The starting design is a 113-residue nanobody directed at a YlbF family regulator from Verrucomicrobiota, whose sequence here may cover only one domain. All structures and binding outcomes are computational predictions, and none has been measured.

Target: MTLLAETSAVMTKTRELCAAIAGDEHFSRLQKDVERFLEDDCARLMYKTVHERGEELHQKQHAGIKLAPTEIGEFEAARDELMRNEVASSFLEAQGELEAMQRTIGKYITMTLELGRVPTEGELAESEGGCCGGGGGGGGCCS

Starting nanobody: DVQLQASGGGSVQAGGSLRLSCVASQNISEFIGIGWYRQVPGSQRERVALIAVAFIKYAGSVEGRFTISRDNAKNSIYLQMNNLKPEDSAVYYCRAIRYDDYWGQGTQVTVSS

Numbering is sequential along each chain, without antibody conventions. The nanobody sits against a helical surface. In CDR1, I32 rests on target F37, L38 and F91, while in CDR2, L50, V53 and F55 cover a patch that includes target V34, L38 and L98. In CDR3, I97 meets target L38 and R44, and Y99 lies against target Y47, K48 and H51. Nanobody R47, R95, D100 and D101 form salt bridges with target E35, E39, K48 and R44, respectively.

Every edit is to the nanobody, and each variant is compared with the template, the best design so far.

## Variant 1: V53Y, F55S and Y99L

These edits replace V53, which touches target V34 and Q95, F55, which covers target Q31, V34, E35 and L98, and Y99, on target Y47, K48 and H51. Together they are predicted to diminish binding greatly. No reliable pose emerges; losing two interface rings may be responsible, but the edits cannot be separated.

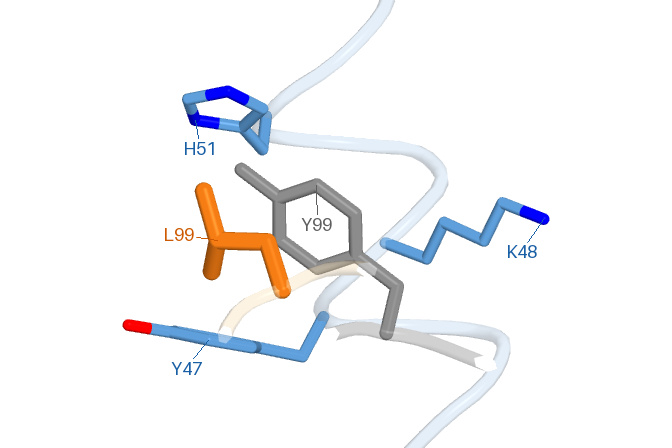
Y99L beside target Y47, K48 and H51, with the old side chain gray, the new one orange and target residues blue. Here and below, any dashes link polar atoms that lie close in one sampled model; the text follows the consensus of the predictions, so the two can differ.

## Variant 2: Y99I

Besides its packing, Y99 hydrogen-bonds to target H51 and, through the backbone, to target R44. Isoleucine here is expected to hurt badly. The complex cannot be modelled with confidence, suggesting that a branched side chain replaces the flat ring poorly.

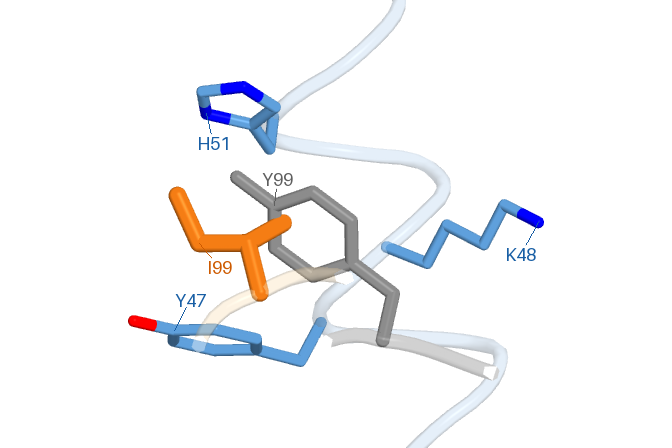
Y99I near target Y47, K48 and H51.

## Variant 3: I32F

I32 lies on target F37, L38 and F91. Phenylalanine is predicted to boost binding, and I32F enters the template. The ring keeps F37 and F91 and trades L38 for target Y47, probably suiting this aromatic cluster better. Nanobody D100 meanwhile stops packing against target K48.

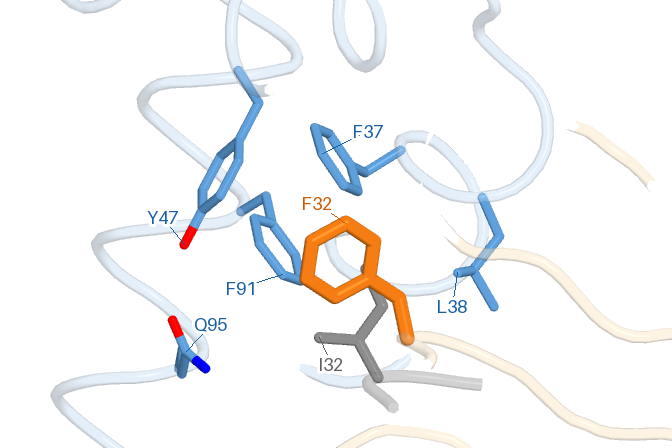
I32F among target F37, L38, Y47, F91 and Q95.

## Variant 4: V53L

In this template, V53 touches only target Q95. Lengthening it to leucine leaves predicted binding about the same, and the edit is not kept. L53 also reaches target V34 and F91, and nanobody F55 exchanges target E35 for L30, but the added contacts bring no evident benefit.

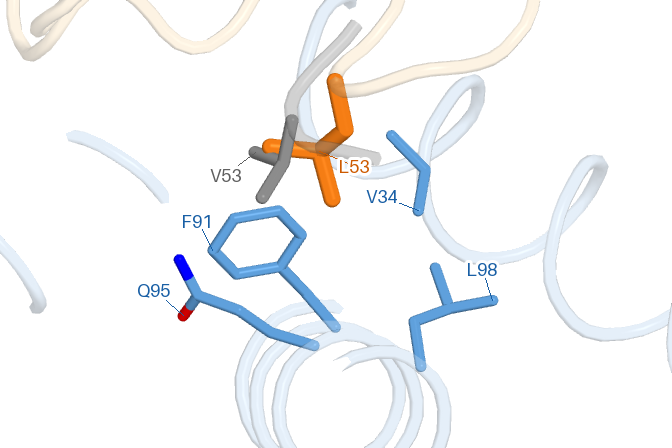
V53L with target V34, F91, Q95 and L98.

## Variant 5: D101E

D101 now only grazes target R44. Glutamate is expected neither to help nor to hurt, so the template stands. The longer acid remains just as marginal, which may explain the indifference.

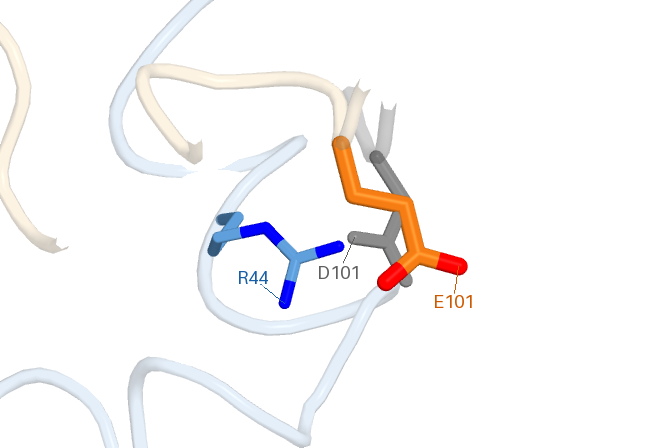
D101E beside target R44.

## Variant 6: A54I, Y99F and D101E

A54 touches target L98, Y99 packs on target Y47, K48 and H51, and D101 skims target R44. The combination is predicted to boost binding and becomes the template. I54 stays on L98, E101 stays peripheral, and F99 retains the packing and backbone bond, so the lost hydrogen bond to H51 appears dispensable. Nanobody K57 swaps its salt bridge with target E35 for a hydrogen bond to Q31. D101E was neutral alone, but no single edit can be credited.

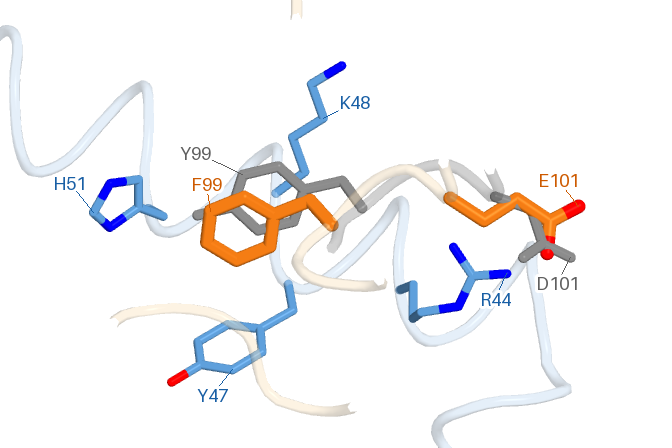
Y99F and D101E with target R44, Y47, K48 and H51.

## Variant 7: R95Y and F99I

Nanobody R95 pairs with target E39, close to the like-charged target R44, while F99 lies on target Y47, K48 and H51. Replacing both is expected to hurt severely. No dependable pose is found. Isoleucine at 99 was already damaging alone, so the salt bridge's worth remains unclear.

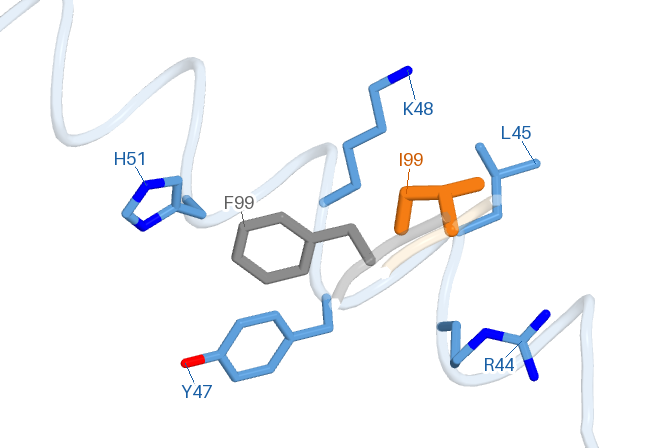
F99I near target R44, L45, Y47, K48 and H51.

## Variant 8: V53T and F55I

V53 here contacts target V34 and Q95, and F55 spans target Q31, V34, E35 and L98. Predicted binding diminishes sharply with this pair. T53 touches only target F91, I55 loses E35, and nanobody K57 returns from Q31 to E35. A polar threonine and the missing ring may both leave the hydrophobic patch less well covered.

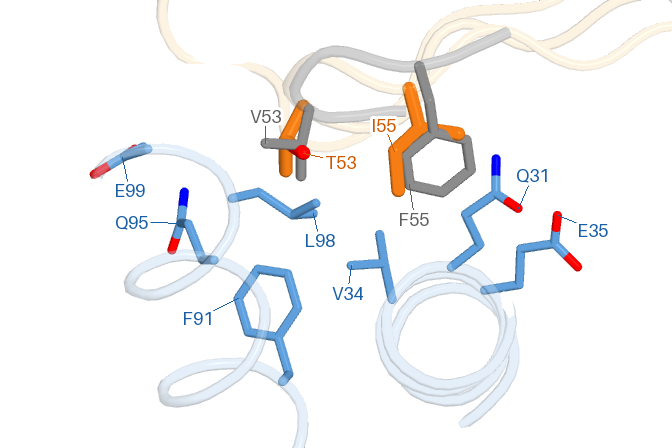
V53T and F55I with target Q31, V34, E35, F91, Q95 and L98.

## Variant 9: I34V

Nanobody I34 has no persistent contact with the target. Trimming it to valine makes no appreciable difference to predicted binding, and isoleucine stays. Valine makes no lasting contact either, consistent with a position outside the interface.

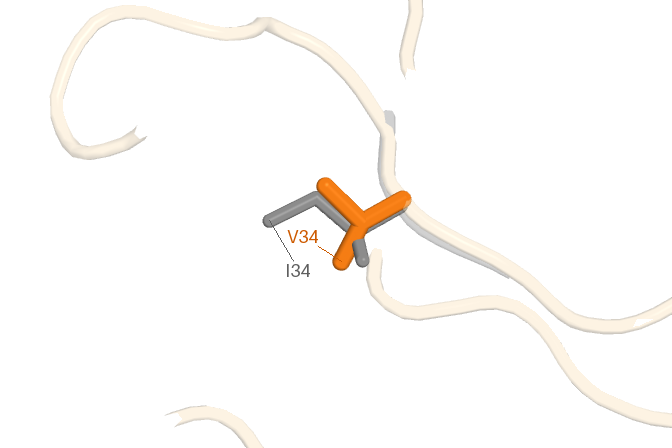
I34V, with no target residue near enough to draw.

## Variant 10: F32L, L50T and F99I

F32 sits among target F37, Y47 and F91, L50 on target L38, and F99 against target Y47, K48 and H51. Changing all three is expected to hurt greatly. The pose becomes uncertain, and since isoleucine at 99 could account for that alone, little is learned about L50T.

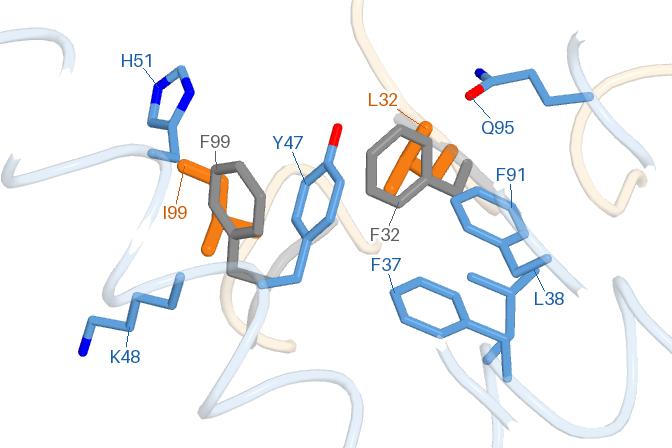
F32L and F99I with target F37, L38, Y47, K48, H51 and F91.

## Variant 11: F32L

This variant changes only F32, the ring touching target F37, Y47 and F91. Leucine is predicted to diminish binding. It loses F37, while nanobody K57 loses its hydrogen bond to target Q31 and I97 its packing on target R44. With both isoleucine and leucine trailing phenylalanine, the site seems to prefer a ring.

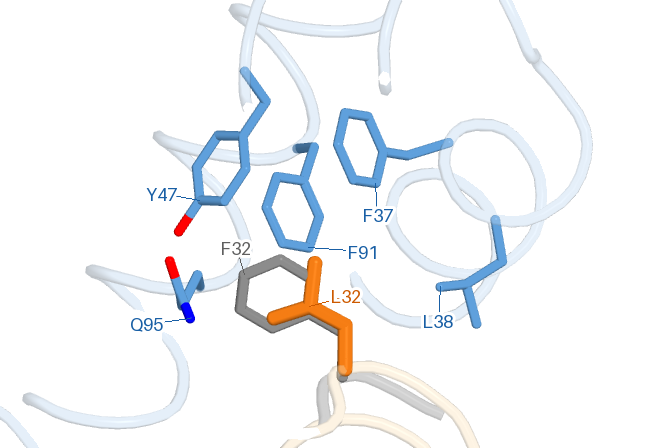
F32L among target F37, L38, Y47, F91 and Q95.

## Variant 12: E30R and V53L

Nanobody E30 has no stable target contact, and V53 touches target V34 and Q95. The two edits are expected to help, and both join the template. L53 adds target F91, although nanobody I54 leaves target L98; R30 finds no steady partner. V53L was neutral on an earlier template, so the gain could reflect its new surroundings, the charge reversal acting at a distance, or both.

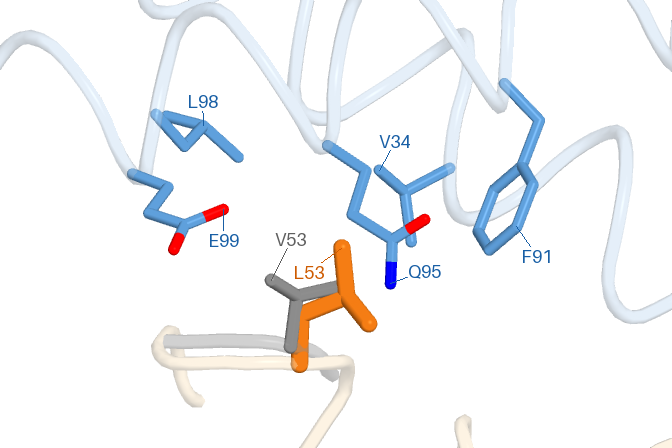
V53L with target V34, F91, Q95, L98 and E99.

## Variant 13: F55S, F99W and E101Q

F55 covers target Q31, V34, E35 and L98, F99 meets target Y47, K48 and H51, and E101 brushes target R44. This set is predicted to diminish binding. S55 retains only Q31, now with a hydrogen bond, and nanobody K57 shifts from Q31 to E35. W99 preserves the old contacts, and Q101 grazes target D41. Lost packing at 55 is a plausible cause, though it is not isolated.

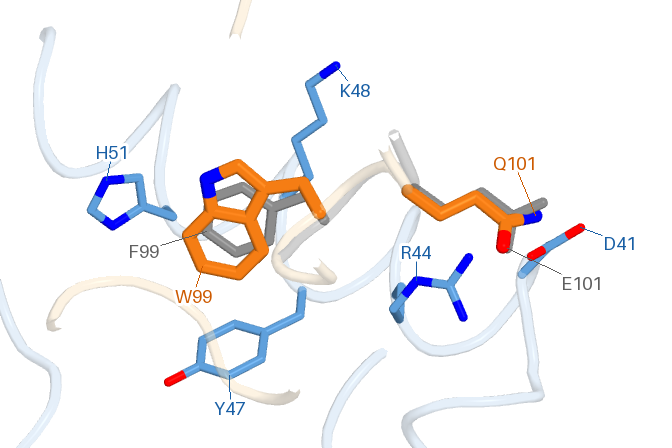
F99W and E101Q with target D41, R44, Y47, K48 and H51.

## Variant 14: F55D and K57R

The F55 ring, on target Q31, V34, E35 and L98, is replaced along with K57, which hydrogen-bonds to Q31. The pair is expected to hurt substantially. D55 touches target F27 and bonds to Q31, but abandons V34 and L98 and brings negative charge near E35. A salt bridge from R57 to E35 apparently cannot compensate.

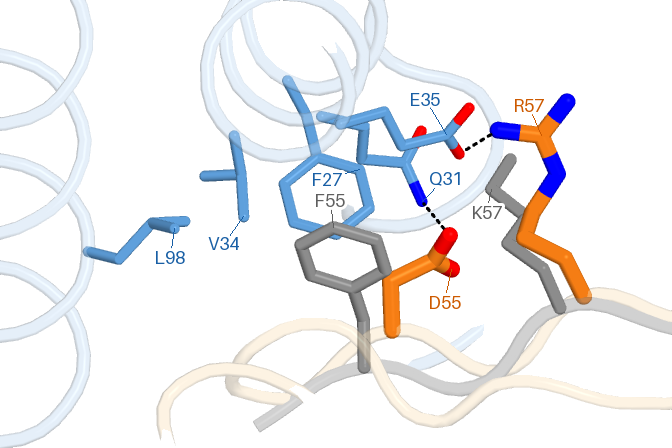
F55D and K57R with target F27, Q31, V34, E35 and L98.

## Variant 15: I97V and E101S

I97 rests on target L38 and R44, and E101 lies at the fringe of R44. With both shortened, predicted binding is essentially unchanged, and neither edit is retained. V97 keeps both partners and S101 remains marginal, suggesting that neither position needs its full length.

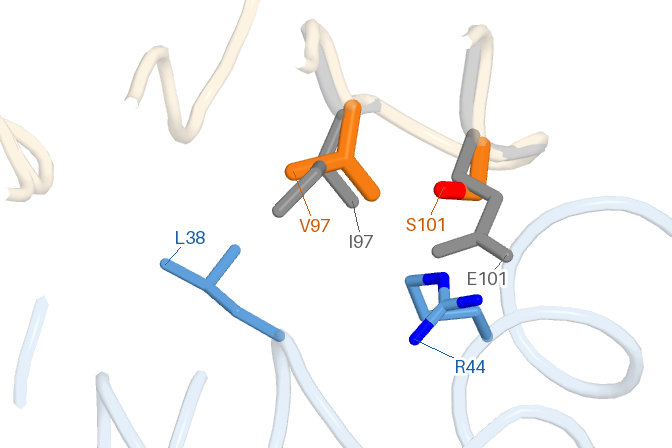
I97V and E101S beside target L38 and R44.

## Variant 16: F99I

F99 packs against target Y47, K48 and H51 and forms a backbone hydrogen bond with target R44. On its own, isoleucine is predicted to diminish binding steeply. Yet it keeps all these partners, nanobody E101 gains a salt bridge to R44, and F55 trades target E35 for F27 and L30. The contacts do not explain the loss; perhaps a flat ring fits the same neighbours more closely.

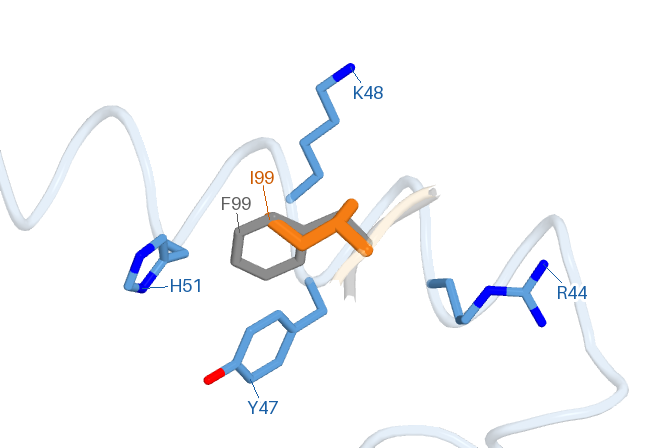
F99I with target R44, Y47, K48 and H51.

## Variant 17: F55L and K57T

F55 spans target Q31, V34, E35 and L98, and K57 bonds to Q31. These substitutions are expected to hurt. L55 gains target F27 but loses V34 and E35, which nanobody A52 and T57, respectively, pick up. Hydrophobicity alone may be insufficient at 55, although K57T could share the cost.

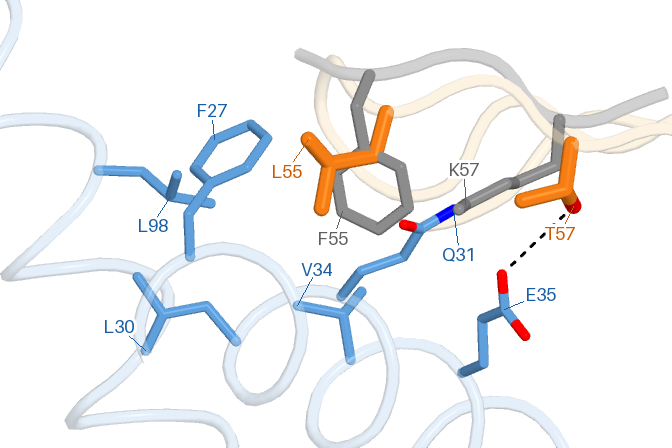
F55L and K57T with target F27, L30, Q31, V34, E35 and L98.

## Variant 18: R98K

Nanobody R98 makes only glancing contact with target F37, R44 and H51. Lysine has no clear effect on predicted binding and is not adopted. It preserves the charge and still skims F37 and R44, so little was probably at stake.

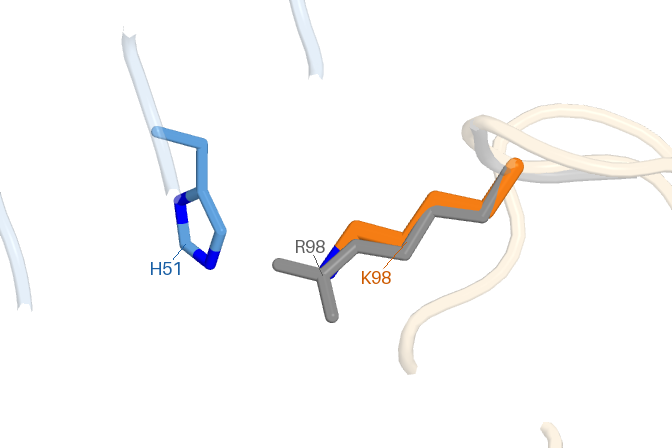
R98K near target H51.

## What the target favors

The best design is variant 12, carrying E30R, I32F, V53L, A54I, Y99F and D101E. It has a confidently modelled interface and is predicted to bind far better than the starting nanobody.

Final nanobody: DVQLQASGGGSVQAGGSLRLSCVASQNISRFFGIGWYRQVPGSQRERVALIALIFIKYAGSVEGRFTISRDNAKNSIYLQMNNLKPEDSAVYYCRAIRFDEYWGQGTQVTVSS

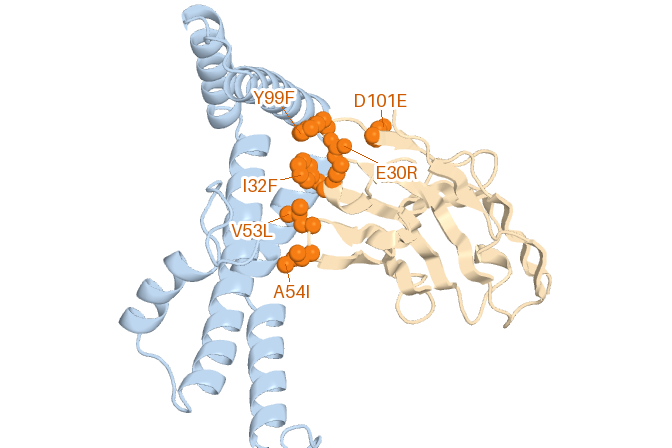
The final complex, with the target pale blue, the nanobody pale orange and side chains that differ from the start as orange spheres.

The predictions favor three aromatic anchors on the nanobody: phenylalanine at 32 among target F37, Y47 and F91; phenylalanine or tyrosine at 99 against target Y47, K48 and H51; and phenylalanine at 55 over target Q31, V34, E35 and L98. The case for 55 is less direct, since it was never edited alone.

Around these, the favored design places aliphatic residues at 50 and 97 on target L38, and at 53 on target V34, F91 and Q95. Nanobody K57 hydrogen-bonds to target Q31, and R47, R95 and D100 pair with target E35, E39 and K48, though none of these was tested singly. Nanobody positions 34, 98 and 101 tolerate the modest changes tried.

Above all, the predictions argue against isoleucine at 99, followed by aliphatic residues at 32 and small, acidic or aliphatic replacements at 55. In these variants, a new hydrogen bond or salt bridge never makes up for a lost ring.